Researcher: The target is the TIR domain protein from Stratiformator vulcanicus: MPRPTSRKRKKSGQEDDAEFRVFVSHATYDKFLAKVICEKIEACHENATTFRDDRDINGGDVIPEAIRDAIKQCHEFCVIMTPESAERPWVHYEMGMADMRDDVQIVPFFYHAEPNNLPAFVTRRRGYQLDEIDDYLEDLVGRIERKIT

The starting minibinder is: QRPRRRPIRLTLEQFHLLFDFERDLQRNPEKARVIADELRQMSDEEQREKLIQFLEENGVDVNDGDGGGALFDIDLDDFIDDLLDILFGRRRRR

The two are predicted to dock like this:
């Protein structure tokens, strides 16, 4: 019998509907933290994928189409909030693009970010400190399972 | 060409110590400059070994292979690359 009986992923074409895409926004200085968070996200569920923008983009530059498309296609938008990213215009720009969508979960992850350094847009979101990453992953698994059912 | 180190396994507490070390260098440019000056005369391999020594002095057990309580698998070479970027200003944003 050449066709699988249904329990396994067999081809990428059918998995596109099951894919749960998480966009991770971060400052360049937070690249390593972002890599670790992405690895944890991808390990928590077989359908979870991440997109990370590692490129430096100056304020006022046109957002590359690939970045705009990734934000438009994501199911969840994570932003790593540190003292550096809180002051980075590009990170705020990406958050604004995600905020225009009604159907995306926006999740701040905090690392050494103080409340007086955070804009109100971020502070009214349900966010996680880094030591709460397992709580986030549990909530994320729930969101993924609800989407694929 | 340096051999790739195995990932290190860190508890949450050790993970915080690792990133606190990185954050401290980013927030304290004078401390970062002192460390960079010490390292500048060393080869790449010597710089990496010295940075690992600093991590161990700050409580990060880079040789812990025990799975008890470990939450994070960390690519130590990638982390050391990030530290070198901080110390020597190899920024990717321009």
């Amino acid at each position: 019998m050449p066709r699988p009986t249904s329990r396994k992923r067999k081809k990428s074409g059918q998995e596109d509907d099951a894919e749960f895409r998480v966009f991770v926004s971060h400052a360049t200085y937070d690249k390593f933290l972002a890599k670790v968070i992405c690895e944890k996200i991808e390990a928590c569920h077989e359908n979870a994928t991440t997109f990370r923008d590692d490129r430096d983009i100056n304020g006022g530059d046109v957002i590359p189409e690939a970045i705009r498309d990734a934000i438009k296609q994501c199911h969840e938008f994570c932003v790593i909030m540190t003292p550096e990213s809180a002051e980075r215009p590009w990170v705020h720009y990406e958050m604004g693009m995600a905020d225009m969508r009604d159907d995306v979960q926006i999740v701040p992850f905090f690392y050494h970010a103080e409340p007086n350094n955070l804009p109100a847009f971020v502070t009214r979101r349900r966010g996680y400190q880094l030591d709460e990453i397992d709580d986030y992953l549990e909530d994320l698994v729930g969101r993924i399972e609800r989407k694929i059912t | 060409q340096r051999p790739r180190r195995r990932p290190i396994r860190l508890t949450l507490e050790q993970f915080h110590l690792l990133f606190d070390f990185e954050r401290d260098l980013q927030r304290n440019p004078e401390k970062a400059r002192v460390i960079a000056d010490e390292l500048r005369q060393m080869s790449d391999e010597e710089q990496r070994e010295k940075l690992i020594q600093f991590l161990e002095e700050n409580g990060v057990d880079v040789n812990d292979g025990d799975g008890g309580g470990a939450l994070f698998d960390i690519d130590l070479d990638d982390f050391i690359d990030d530290l070198l970027d901080i110390l020597f200003g190899r920024r990717r944003r321009r």

Modeller: Every structure and every effect on binding here is a computational prediction, not a measurement.

Researcher: Would the D75E design be a stronger or a weaker candidate for binding?

Modeller: Neither; it is predicted to be equivalent. The binder's Asp75 lies in a loop with no lasting target contact, and the longer glutamate finds none either. The starting design remains the baseline.

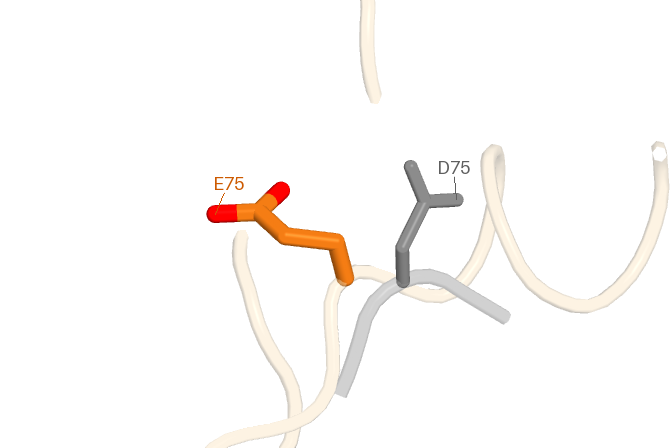
D75E, with no target residue near enough to draw; close-ups show the old side chain in gray, the new in orange and target residues in blue. The close-ups each come from a single predicted structure, whose polar contacts are dashed; a bond that most other predictions lack is treated as absent in the text.

Researcher: What's the effect of I74Q with R91P?

Modeller: Negative, in the prediction, so both are dropped. The binder's Ile74, on a strand, rests against the target's Phe32, while Arg91 is in a loop with no stable contact. The new design cannot be placed reliably on the target. A polar glutamine may suit that aromatic surface poorly, but the proline could also contribute.

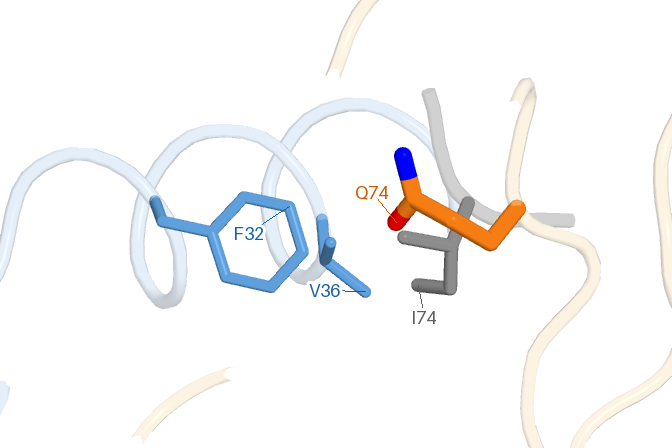
I74Q beside the target's Phe32 and Val36.

Researcher: Is binding gained or reduced with L71A and D78N?

Modeller: Neither; predicted binding is about unchanged. The binder's strand residue Leu71 makes a backbone hydrogen bond to the target's Lys40, and its helical Asp78 forms a salt bridge with the target's Lys35. Alanine and asparagine only graze those lysines, so neither interaction appears essential. The baseline stays.

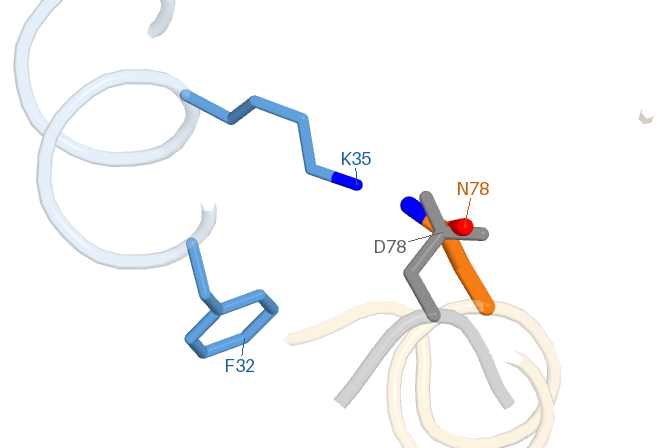
D78N with the target's Phe32 and Lys35.

Researcher: Were the binder to carry H16E and A70N, how would it fare?

Modeller: Likely far better than the baseline. In the binder's first helix, His16 lies against the target's Leu130, whereas Glu16 lies against its Tyr111. The binder's Phe15 also gains contact with the target's Phe32, and Phe19 with the target's Asp30. Loop position 70 has no persistent contact before or after. The helix may be seated better, though the gain cannot be assigned to either replacement alone. Both enter the new baseline.

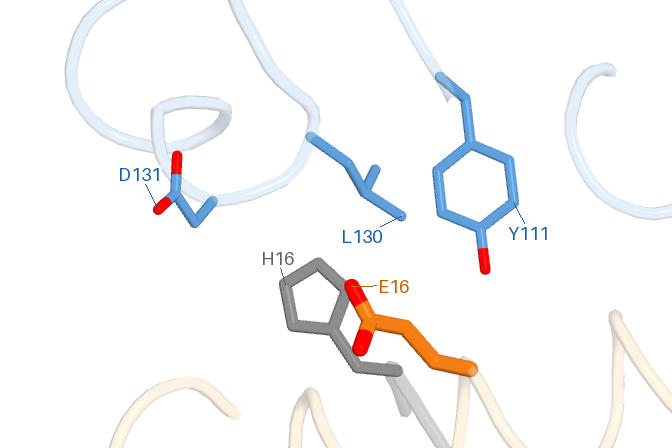
H16E among the target's Tyr111, Leu130 and Asp131.

Researcher: Does D20E with D73G make a stronger or a weaker candidate?

Modeller: Weaker, the prediction suggests, and neither is kept. The binder's first-helix Asp20 hydrogen-bonds to the target's Tyr111, as does glutamate. Its Asp73 only brushes the target's Glu39, and glycine loses that touch. These contacts hardly explain the decline, although glycine might loosen the strand it sits in.

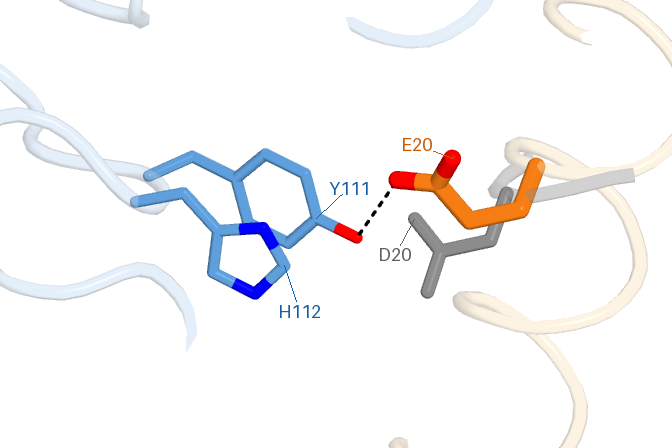
D20E near the target's Tyr111 and His112.

Researcher: What effect do E16L and R27Q have together?

Modeller: A strongly negative predicted effect. The binder's Leu16 touches the target's Tyr111 and Leu130, but the binder's Leu12 and Phe15 lose their hold on Leu130. Further along the helix, Arg27 lies against the target's Tyr29 and forms a salt bridge with its Glu84; glutamine makes only a hydrogen bond to Glu84. Disturbed hydrophobic packing, lost charge or both could be responsible. The baseline stands.

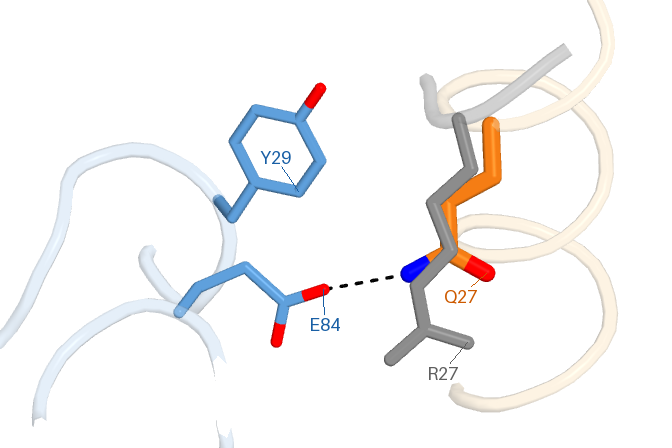
R27Q with the target's Tyr29 and Glu84.

Researcher: Is binding gained or reduced with F15L?

Modeller: Reduced, as modelled. From the first helix, the binder's Phe15 spans the target's Phe32, Leu33, Val36 and Leu130. Leucine reaches only Val36. The binder's Leu18 also loses the target's Phe32, and Phe19 loses the target's Asp30, despite a new salt bridge from the binder's Asp82 to the target's Lys31. This hydrophobic patch seems to need the broad ring, so Phe15 stays.

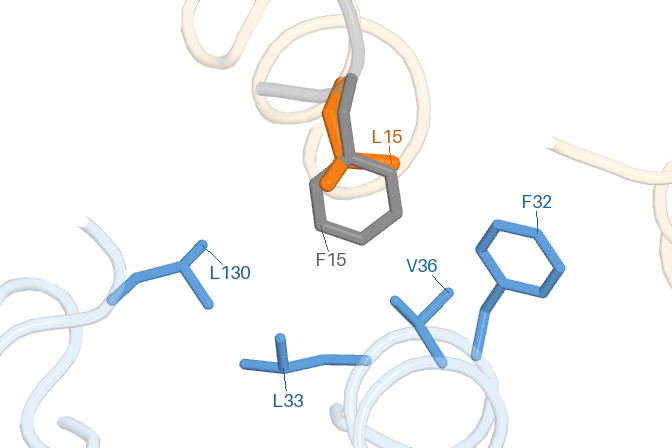
F15L amid the target's Phe32, Leu33, Val36 and Leu130.

Researcher: How would a design with L18K and R27Q compare with the baseline?

Modeller: Likely far worse, with no dependable bound arrangement. The baseline's Leu18 covers the target's Phe32, and its Arg27 engages the target's Tyr29 and Glu84. Lysine would bring charge to a hydrophobic contact, close to the target's Lys31. However, R27Q is also in the earlier design that falls sharply, so lysine cannot be singled out. Neither is retained.

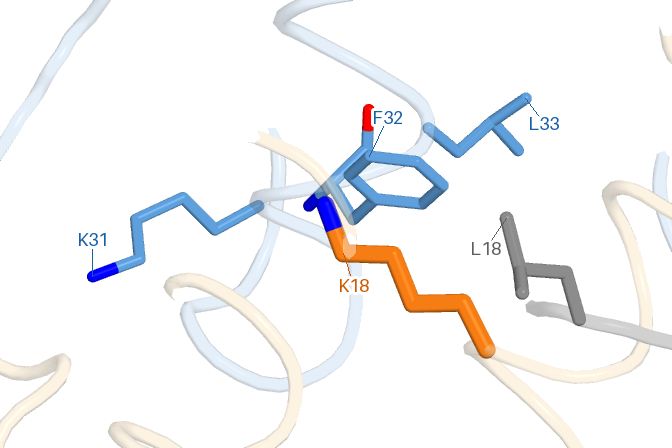
L18K, laid onto the earlier design's pose, with the target's Lys31, Phe32 and Leu33.

Researcher: Would R23H be a stronger or a weaker candidate?

Modeller: Weaker, by prediction. The binder's Arg23, in the first helix, forms salt bridges with the target's Asp30 and Glu84. Histidine touches the target's Tyr29 and Glu84 and hydrogen-bonds to the latter, but the salt bridges disappear. Being shorter and mostly uncharged, it probably serves this acidic pair less well. Arg23 remains.

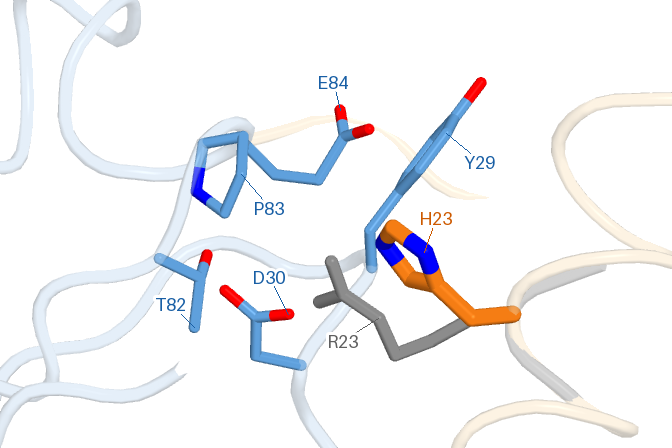
R23H near the target's Tyr29, Asp30, Thr82, Pro83 and Glu84.

Researcher: What's the predicted effect of F19L?

Modeller: Positive. The binder's Phe19, also in the first helix, contacts the target's Asp30, Phe32, Leu33 and Tyr111; leucine keeps only Leu33 and Tyr111. Yet the binder's Asp20 gains a hydrogen bond to the target's His112, and Arg23 now lies against that histidine, while Arg27 leaves the target's Tyr29. The smaller side chain may let the helix settle toward His112. F19L joins the baseline.

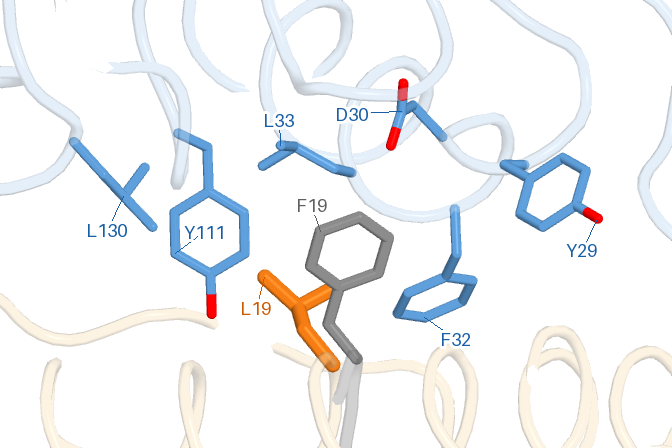
F19L among the target's Tyr29, Asp30, Phe32, Leu33, Tyr111 and Leu130.

Researcher: Does R92Q gain or reduce binding?

Modeller: Neither, in the model. Position 92 is in the binder's tail, where neither arginine nor glutamine holds on to the target. The baseline is unchanged.

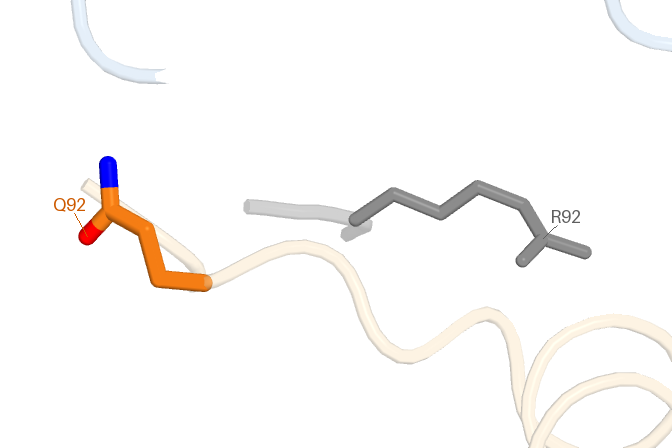
R92Q, with the old binder laid onto the new pose and no target residue near enough to draw.

Researcher: Were the binder to carry R27H, how would it fare?

Modeller: Likely on par with the baseline, which stays. The binder gives up Arg27's salt bridge with the target's Glu84, and histidine rests on the target's Tyr29 instead. The ring contact may compensate, or the bridge may matter little; positive charge does not seem required here.

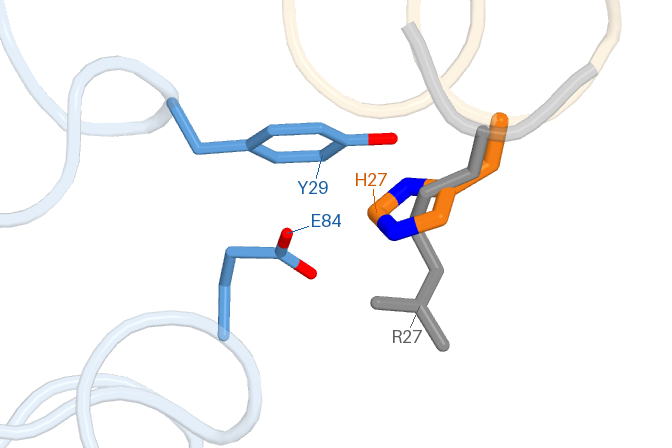
R27H beside the target's Tyr29 and Glu84.

Researcher: Is L12I with D82K a stronger or a weaker candidate?

Modeller: Weaker, the model suggests. Leucine and isoleucine at the binder's position 12, early in the first helix, both meet the target's Leu130 and Asp131. The binder's helical Asp82 skims the target's Phe32 and Lys35, while lysine lies against Phe32. The binder's Arg23 also loses the target's His112. Positive charge near Lys35 or a branched residue in the helix might be unfavorable, but the contacts leave the cause open. Both are dropped.

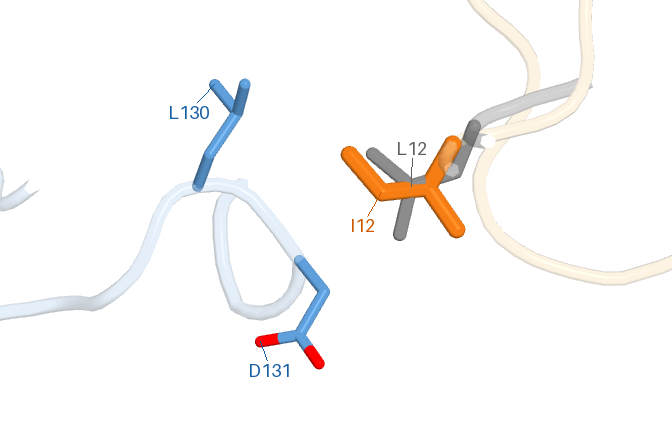
L12I with the target's Leu130 and Asp131.

Researcher: And the effect of R23K?

Modeller: Neutral, as predicted. Lysine keeps the salt bridges to the target's Asp30 and Glu84, although the binder's positions 20 and 23 both lose contact with the target's His112. Set beside R23H, this suggests that a long, positive side chain is what counts. It also cautions against crediting His112 alone for the F19L gain. The baseline keeps arginine.

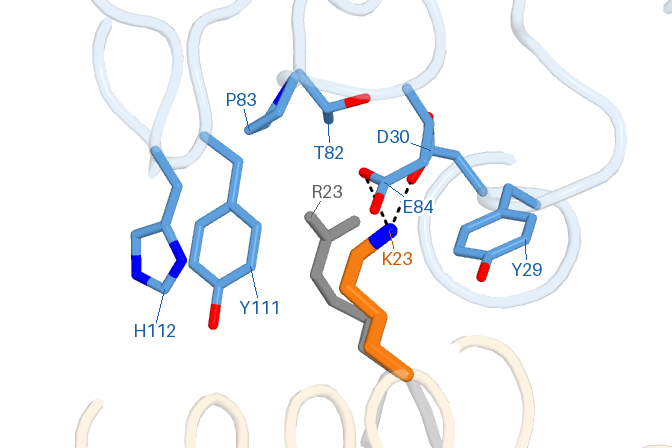
R23K near the target's Tyr29, Asp30, Glu84, Tyr111 and His112.

Researcher: Is binding gained or reduced with R27H and L71T?

Modeller: Neither; it is expected to be much the same. The binder's His27 touches the target's Tyr29 and Glu84, with a hydrogen bond to Glu84 in place of the salt bridge. Thr71 preserves the backbone hydrogen bond to the target's Lys40, which needs no particular side chain. The binder's Asp78 also picks up the target's Phe32. The baseline holds.

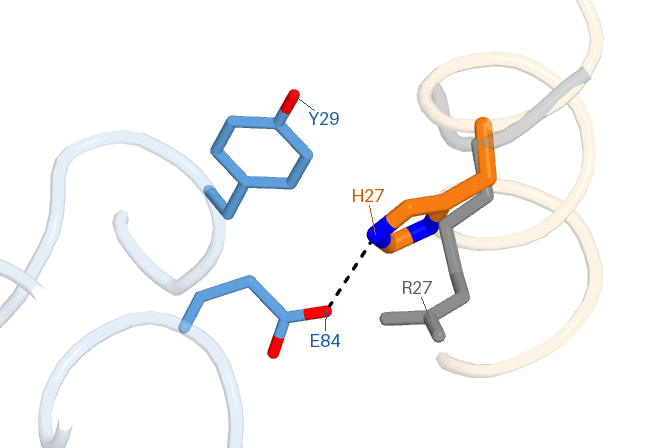
R27H with the target's Tyr29 and Glu84.

Researcher: Which design is best overall?

Modeller: The one carrying H16E, F19L and A70N, predicted with a confident interface and to be far better than the start: QRPRRRPIRLTLEQFELLLDFERDLQRNPEKARVIADELRQMSDEEQREKLIQFLEENGVDVNDGDGGGNLFDIDLDDFIDDLLDILFGRRRRR

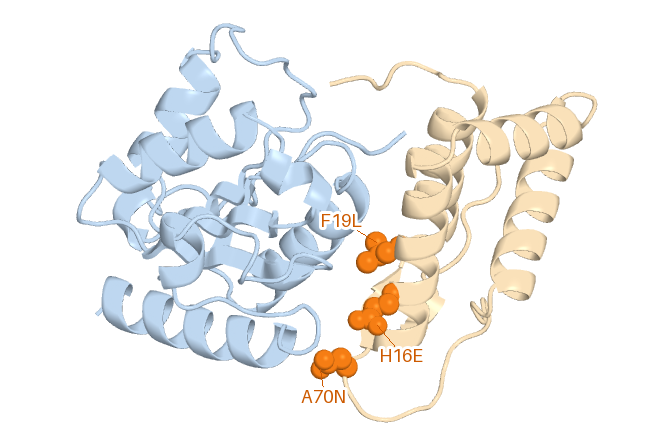
The final complex, with the target pale blue, the binder pale orange and side chains that differ from the start as orange spheres.

Researcher: What does this target want from a binder?

Modeller: The predictions favor hydrophobic cover over the target's Phe32, Leu33, Val36 and Leu130. In the binder, that means phenylalanine at 15 but the smaller leucine at 19, supported by Leu12, Leu18, Phe72, Ile74 and Phe79. They also favor arginine or lysine at 23, facing the target's Asp30 and Glu84. The best design sets Glu16 and Asp20 against the target's Tyr111, though neither is tested alone. Binder positions 71, 75, 78 and 92 tolerate the replacements tried, and 27 accepts histidine.

The predictions argue against leucine at 15 and histidine at 23. On evidence from paired replacements only, they also discourage polar or charged residues at 18 and 74, leucine at 16 and glutamine at 27, along with the combinations D20E with D73G and L12I with D82K.